A designed minibinder on an FeoA-like domain: mutations, contacts and predicted binding

The target is the ferrous iron transporter FeoA-like domain-containing protein from the Asgard group, and the binder is a minibinder of 92 residues. Everything said here about binding is a prediction read from computed structures; nothing was measured.

Target sequence: MKQLLLLIDIDENKIVLVKEISAGYKAQRFLADLGIHEGERIRVTKNDVGPVIVEVKGTRVAIGRGLAIKVKVLLEE

Starting binder sequence: MLRLEAEVKGKDVVVEFDPEKNELTFTITDKKGTYRITREVPLFDDDDDDDDDDDANIYREEIIHDGISAKFAMDKDGNAVMAISPESEEDQ

A model of the two together, with the target as the first chain:
């Protein structure tokens, strides 16, 4: 039984698998251009106050919290 | 204040957005000096633009300097994404 989590709720230094992005088309395209799309693994490097910072394929990305609540992920240890 | 920092190709890269000033700043620092650009991000003051789908209007900005790509996007609700990467291929 899979439990989807929101990217905003993921602790630092965790790797997650992106399962769903419930943002609009333009936001999905922008994120996908950065390598953030369904099926991609990203590492959360900071999630404290402010944007969620992740690393994906050599790109360091800060995702504002309003978008981070729209990114559903599966936690990988 | 939104802030993303990275070290790329031996350079310190910082992207910052100040929501009180609506100001976007790109700073790239290396041994030769500091390159800095500041932009004023346009406001979406009209609360009711009636855009026709889930996509809000998105402001986008990209700076390519010394083989570094720094990107910023923000919607009308102030939700933002910032990205810093090496530019491994030139834009068309």
């Amino acid at each position: 039984m899979k439990q989807l989590l929101l990217l905003i709720d993921i602790d630092e230094n965790k790797i997650v698998l992106v399962k769903e992005i419930s943002a609009g088309y333009k936001a999905q395209r922008f994120l996908a251009d950065l390598g953030i799309h369904e099926g991609e693994r990203i590492r959360v490097t900071k999630n404290d106050v402010g944007p969620v910072i992740v690393e994906v394929k050599g790109t360091r990305v800060a995702i504002g919290r309003g978008l981070a609540i729209k990114v559903k992920v599966l936690l990988e240890e | 204040m939104l802030r993303l920092e990275a070290e790329v190709k031996g350079k310190d890269v910082v992207v910052e957005f100040d929501p009180e000033k609506n100001e976007l700043t790109f700073t790239i620092t290396d041994k030769k000096g500091t390159y800095r650009i500041t932009r004023e991000v346009p406001l979406f003051d009209d609360d009711d633009d009636d855009d026709d789908d889930d996509d809000a209007n998105i402001y986008r900005e990209e700076i390519i300097h010394d083989g570094i790509s720094a990107k910023f996007a923000m919607d009308k609700d102030g939700n933002a994404v910032m990205a810093i990467s090496p530019e491994s291929e030139e834009d068309q």

The starting design lay against a surface built from the target's helix residues Y25 to L34 and its strand residues T59 to I63, with nearby loop positions such as P51 and G64 at the margins. The binder's seventh strand ran beside the target strand: the backbones of A80, M82 and I84 were hydrogen-bonded to the backbones of the target's G64, A62 and R60. Between them, V81 packed on the target's F30 and L31, A83 on L34, and S85 on T59. The first strand supplied L2, against P51, and L4, against I53, R60, V61 and A62; A6 also touched the target's R60, and the backbone of E5 was hydrogen-bonded to it. On the helix side, the binder's D55 and I58 met K26, while its R60 and A73 met F30. This design was the first template. Each later design was made from the template of the moment, and replaced it only if it was predicted to bind better.

The first design carried R60K/A83I/I84L. These mutations were predicted to compromise affinity for the target severely, and the template stayed. In the template, the binder's R60 lay on the target's F30, A83 lay on L34, and I84 paired by backbone with the target's R60. The new complex could not be placed reliably, so its contacts cannot be compared. One possible reason is size: isoleucine is much bulkier than alanine at position 83, though the other two changes came with it.

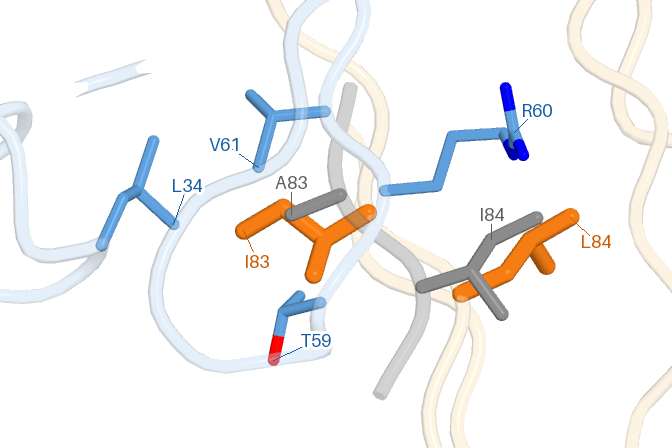
Close-up of A83I and I84L, with the old side chains in gray, the new ones in orange and the target's L34, T59, R60 and V61 in blue. In every panel, a dashed line is a polar contact in that particular model; the discussion ignores those that don't recur across predictions.

The next design carried L2H/I84S. Binding to the target after L2H/I84S was predicted to be reduced, tentatively, and the template was kept. L2, on the first strand, had packed on the target's P51; H2 held no lasting contact. S84 kept the backbone hydrogen bond to the target's R60, but L4 lost its contact with V61. Histidine is more polar than leucine, which may suit the spot beside P51 less well.

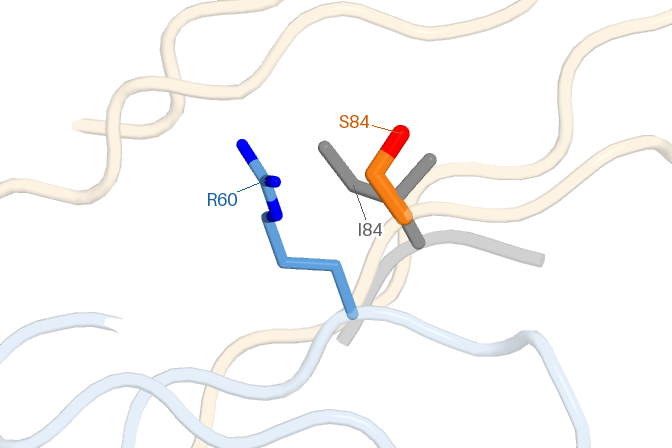
Close-up of I84S beside the target's R60.

D54S/F72W/I84G followed. Affinity for the target after D54S/F72W/I84G was predicted to be greatly reduced, so the template did not change. D54, in a loop, had no steady contact to lose, and F72, on the sixth strand, only grazed the target's F30. I84 had paired with the target's R60 through its backbone. No trustworthy placement was obtained for the mutant. Glycine is flexible and may have loosened the seventh strand, but the three changes cannot be separated.

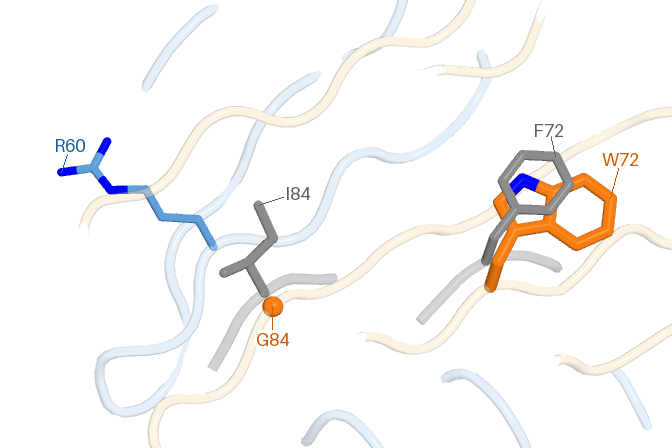
Close-up of I84G and F72W, with the target's R60.

Then came R3I/L4M. With R3I/L4M applied, binding to the target was presumably reduced, and the template remained. Residue 3 had only light contact either way, with the target's I53 before and P51 after. M4 still packed on R60, V61 and A62 but no longer on I53. Methionine is more flexible than leucine and may fill that pocket less firmly.

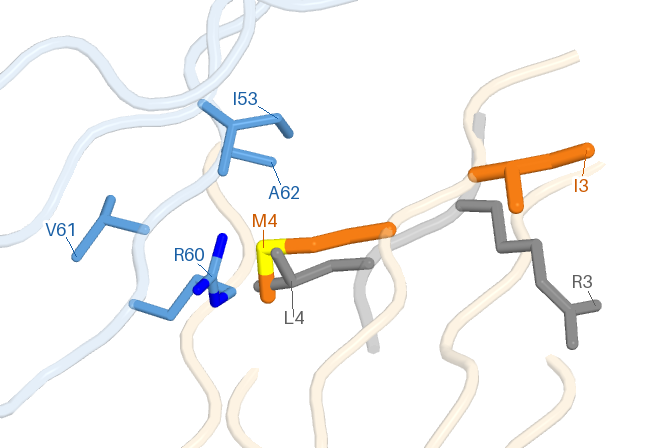
Close-up of L4M and R3I, with the target's I53, R60, V61 and A62.

The design after that combined L4F/F72R/N79H. These mutations were predicted to compromise affinity strongly, and the template was retained. L4 had the broadest contact of the first strand, F72 a faint one with the target's F30, and N79, at the start of the seventh strand, a faint one with G66 and L67. The mutant complex had no dependable pose. Phenylalanine is larger than leucine and may crowd position 4, but any of the three could be responsible.

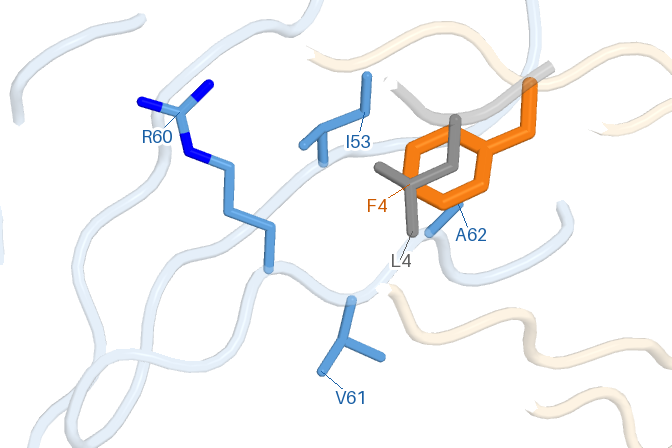
Close-up of L4F, with the target's I53, R60, V61 and A62.

L2F/L4E/F72R was tried next. Binding to the target after L2F/L4E/F72R was predicted to be much reduced, and the template was left in place. Both leucines of the first strand had packed on the target, L2 on P51 and L4 on I53, R60, V61 and A62. Again the model gave no pose worth reading. Glutamate puts a negative charge where L4 had met mostly hydrophobic residues, a plausible cost, though not one isolated here.

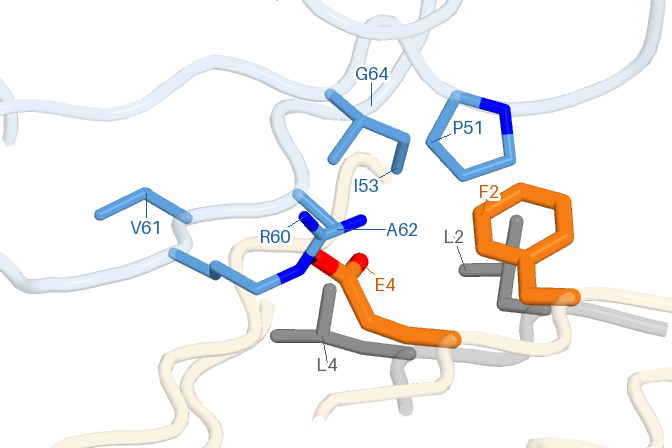
Close-up of L4E and L2F, with the target's P51, I53, R60, V61, A62 and G64.

The following design carried D55F/M82L. Affinity for the target after D55F/M82L was predicted to be about unchanged, and the template stayed as it was. In the loop, D55 had rested on the target's K26; F55 packed instead on A27 and L67. L82 preserved the backbone pairing with A62 and added side-chain packing on it. Perhaps the hydrophobic contact gained by phenylalanine offset the loss of a charge opposite lysine.

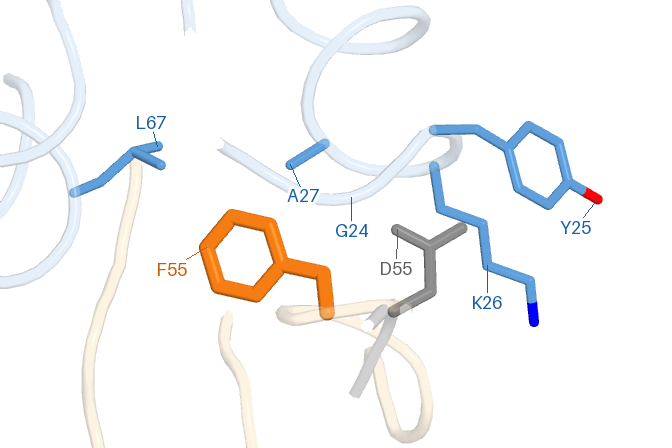
Close-up of D55F, with the target's G24, Y25, K26, A27 and L67.

E7T/T34V/A83S came next. With E7T/T34V/A83S applied, binding to the target was presumably reduced, and the template was not replaced. Neither residue 7 nor residue 34 had steady contact before or after. S83 still packed on the target's L34 and also reached V61. The contacts therefore do not explain the loss; serine's polarity beside those hydrophobic residues is one possible cause.

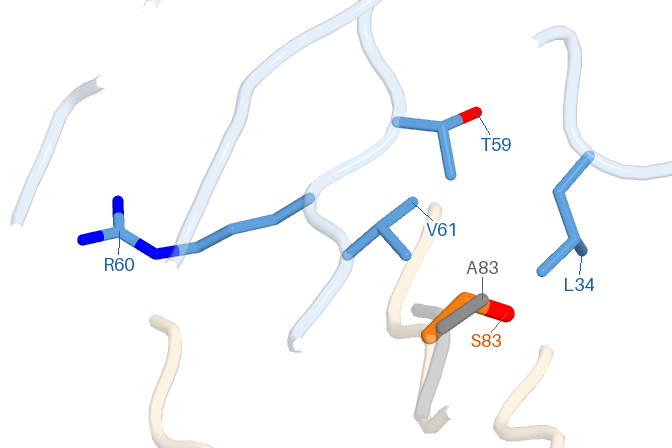
Close-up of A83S, with the target's L34, T59, R60 and V61.

Another design carried L4A/D55Q. These mutations were predicted to compromise affinity for the target, and the template was kept. A4 retained only a light touch on A62, where L4 had packed on I53, R60, V61 and A62. Q55 likewise had little left of the contact with K26. Alanine is probably too small to fill the space leucine occupied, although the loop change may have contributed.

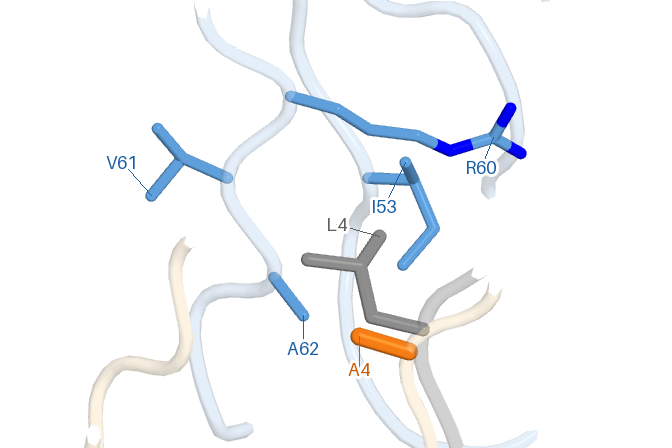
Close-up of L4A, with the target's I53, R60, V61 and A62.

Y59K/K71F/A83S was the next combination. Binding to the target after Y59K/K71F/A83S was predicted to be greatly reduced, and the template held. Residue 59 made no steady contact in either form. K71, on the sixth strand, had lightly touched the target's F30 and L34; F71 touched only L34. S83 exchanged L34 for V61, and V81 lost its packing on L31. This thinning of contact with the target's helix may account for part of the drop.

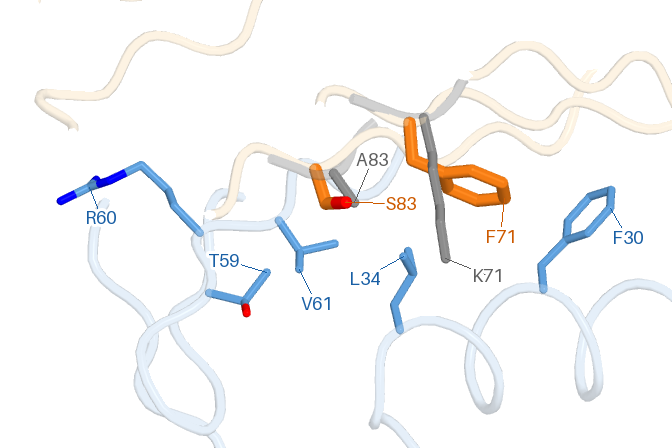
Close-up of A83S and K71F, with the target's F30, L34, T59, R60 and V61.

L4F returned in the design L4F/I84S. Affinity for the target after L4F/I84S was predicted to be reduced, and the template did not change. F4 packed on I53, R60 and A62 but not V61, and S84 kept its backbone pairing. Elsewhere, L2 lost P51 and E5 lost its backbone hydrogen bond to the target's R60. The bulk of phenylalanine may have shifted the first strand.

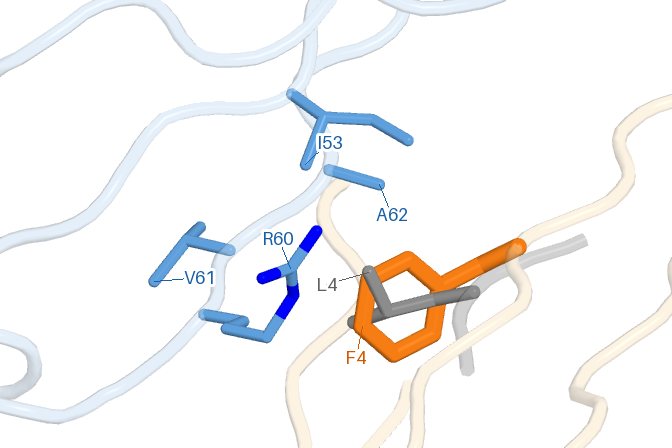
Close-up of L4F in this second pairing, with the target's I53, R60, V61 and A62.

L4M, too, was tried again, as L4M/I84T. With L4M/I84T applied, binding to the target was presumably reduced, and the template remained. M4 once more missed I53 while holding R60, V61 and A62. T84 kept its backbone hydrogen bond, but that of E5 to the target's R60 was gone. Leucine's shape may simply suit position 4 better, though both designs with M4 carried a second change.

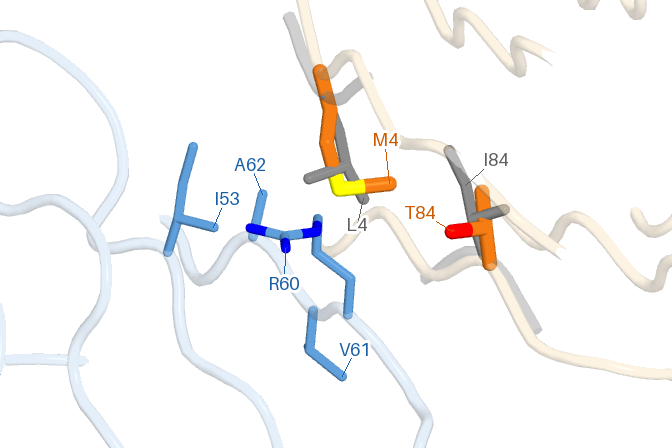
Close-up of L4M and I84T, with the target's I53, R60, V61 and A62.

A83S/I84V/E90D followed. These mutations were predicted to compromise affinity for the target, and the template was retained. S83 packed on L34 and V61, V84 kept the backbone pairing with the target's R60, and residue 90 had no steady contact in either form. However, L4 lost V61 and V81 lost L31. Those missing hydrophobic contacts are a likely part of the cost.

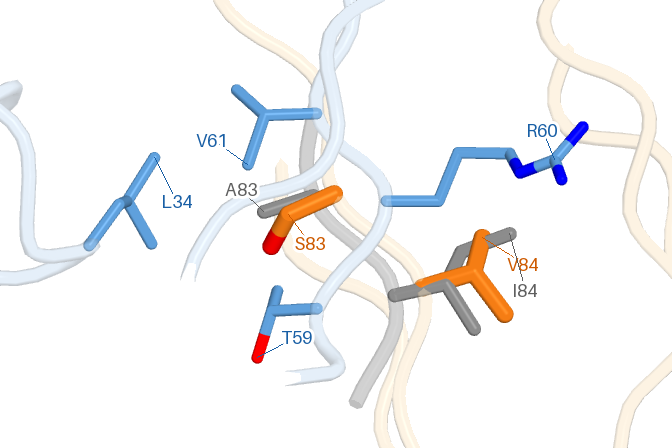
Close-up of A83S and I84V, with the target's L34, T59, R60 and V61.

The next design carried I58V/A73L/S85R. Binding to the target after I58V/A73L/S85R was predicted to be improved, tentatively, and this design became the template. V58 packed on K26 as I58 had. L73, on the sixth strand, reached A27 as well as F30, and K71 now packed on F30. R85 stayed against T59. Leucine's greater size probably explains the wider contact at position 73, but the gain belongs to the three mutations together.

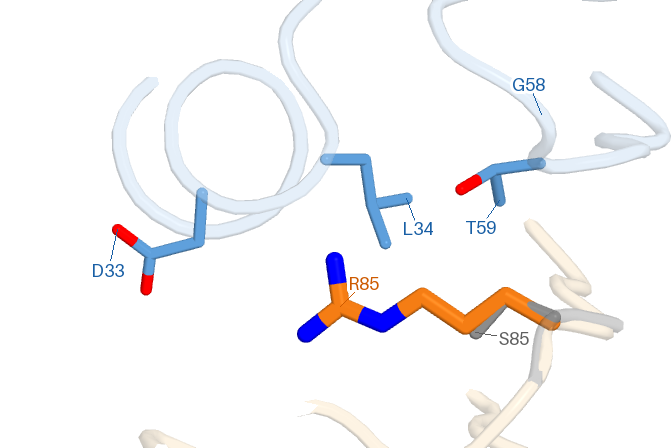
Close-up of S85R, with the target's D33, L34, G58 and T59.

L2M/R60I was built on that new template. Affinity for the target after L2M/R60I was predicted to be improved, and the design became the template in turn. M2 packed on A62 in addition to P51, and I60 kept the binder's contact with the target's F30. D55 gained packing on Y25, and the side chain of R85 gained a hydrogen bond to the backbone of D33. Isoleucine, being hydrophobic, may suit F30 better than charged arginine did, but the two mutations were not tested apart.

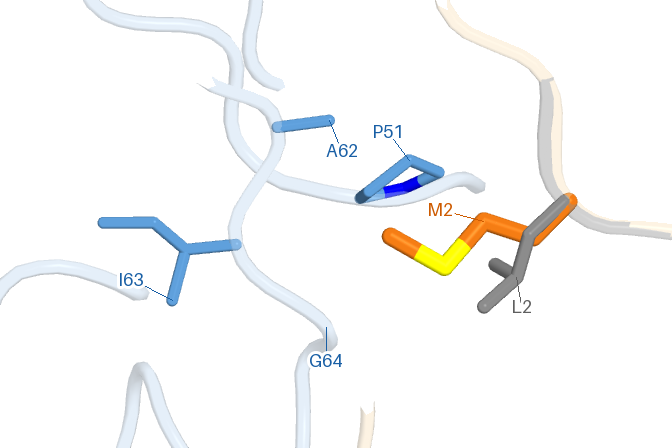
Close-up of L2M, with the target's P51, A62, I63 and G64.

A6S/D52N/A80M came next. With A6S/D52N/A80M applied, binding to the target was presumably maintained, and the template stayed. S6 still packed on the target's R60, residue 52 remained without steady contact, and M80 kept the backbone pairing with G64. M2 gained a contact with G64. Position 80 contributes through its backbone, which may be why a larger side chain mattered little.

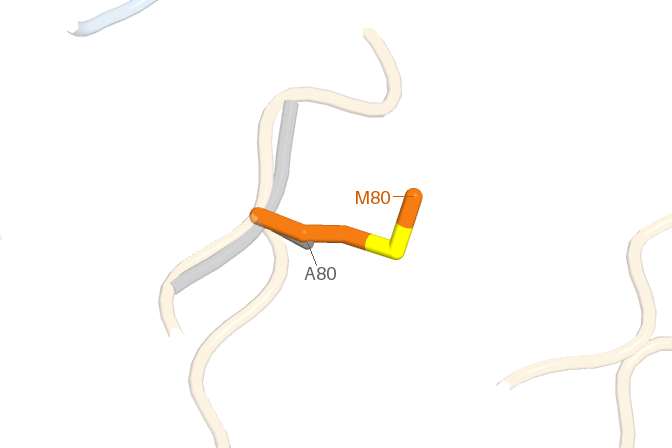
Close-up of A80M, with no target residue near enough to be drawn.

A80M was then combined differently, as D46E/D54P/A80M. These mutations were predicted to spare affinity for the target, and the template was unchanged. Residues 46 and 54 had no steady contact before or after, and M80 again paired with G64. The hydrogen bond from R85 to the backbone of D33 disappeared, yet little changed overall; the contacts do not show what made up for it.

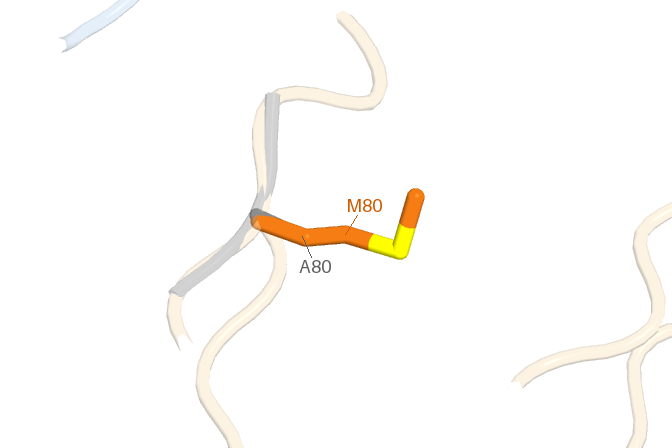
Close-up of A80M in the second combination, again with no target residue near enough to be drawn.

N79Q/M82Q/R85K altered three positions of the seventh strand. Binding to the target after N79Q/M82Q/R85K was predicted to be greatly reduced, and the template was kept. N79 had packed on G66 and L67, M82 had paired by backbone with A62, and R85 had packed on T59 and bonded to the backbone of D33. The mutant could not be positioned with confidence. Lysine keeps arginine's positive charge, so loss of charge at 85 is not the explanation; the contacts offer no other.

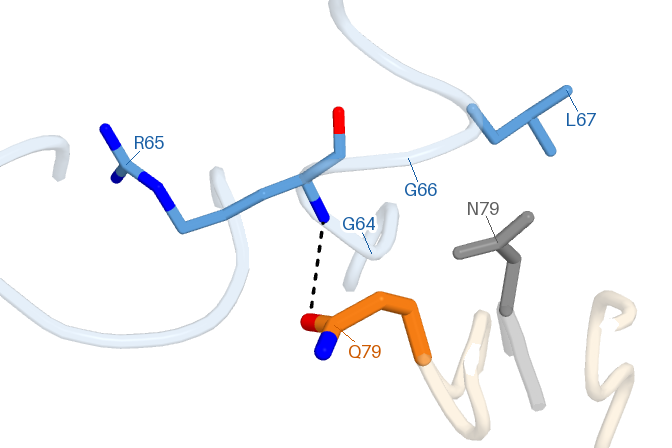
Close-up of N79Q, with the target's G64, R65, G66 and L67.

Last came V58W/V81M/A83V. Affinity for the target after V58W/V81M/A83V was predicted to be reduced, and the template stood. W58 packed on K26, A27 and F30, M81 added L67 to F30 and L31, and V83 remained on L34. Yet K71 lost its packing on F30, and R85 its hydrogen bond to D33. Larger side chains may have gained contact locally while disturbing their neighbors.

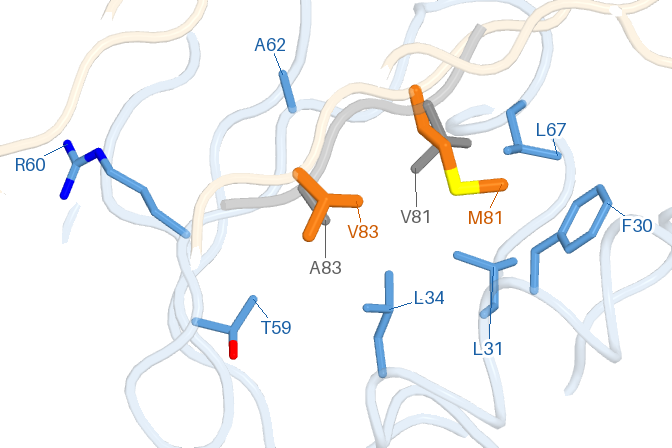
Close-up of V81M and A83V, with the target's F30, L31, L34, T59, R60, A62 and L67.

The best design overall was therefore the one made by L2M/R60I on top of I58V/A73L/S85R. It was predicted to bind far better than the starting design, with a confidently modelled interface.

Final binder sequence: MMRLEAEVKGKDVVVEFDPEKNELTFTITDKKGTYRITREVPLFDDDDDDDDDDDANVYIEEIIHDGISAKFLMDKDGNAVMAIRPESEEDQ

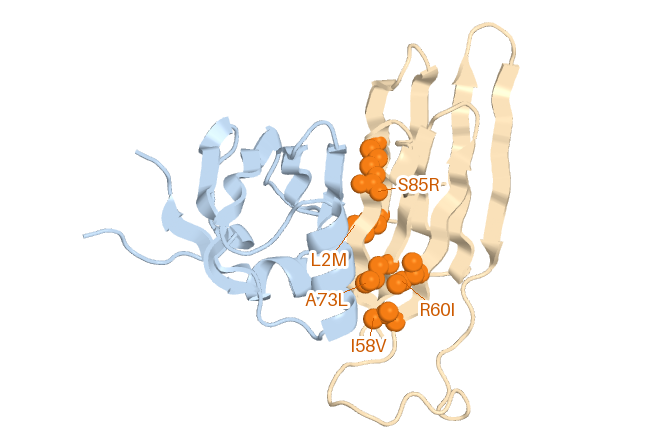
The whole final complex, with the target in pale blue, the binder in pale orange and the side chains that differ from the start as orange spheres.

Taken together, the predictions favor a binder that lays a strand along the target's T59 to I63 and covers the helix around F30 with hydrophobic side chains. On the seventh strand, the backbones of residues 80, 82 and 84 carry the pairing. Position 80 accepted methionine and position 82 accepted leucine at no clear cost, whereas every replacement of I84 sat in a weaker design, even when its hydrogen bond survived. Position 83 appears to want the small, nonpolar alanine: serine, valine and isoleucine all appeared in weaker designs, always in company.

On the first strand, position 4 favors leucine, since methionine, phenylalanine, alanine and glutamate all came with losses. Position 2 favors a flexible hydrophobic residue, with methionine in the best design. Facing F30, isoleucine at 60 and leucine at 73 are favored, with K71 left in place. At the edges, D55 can reach Y25 and K26, and R85 can reach T59 and D33, though neither the aspartate nor the arginine's hydrogen bond proved indispensable in the models.

What the predictions advise against is polar or charged replacement of the leucine at position 4, extra bulk at position 83, and changes to several contacting residues of the seventh strand at once. Because nearly every design combined mutations, these are preferences to test one at a time, not settled rules.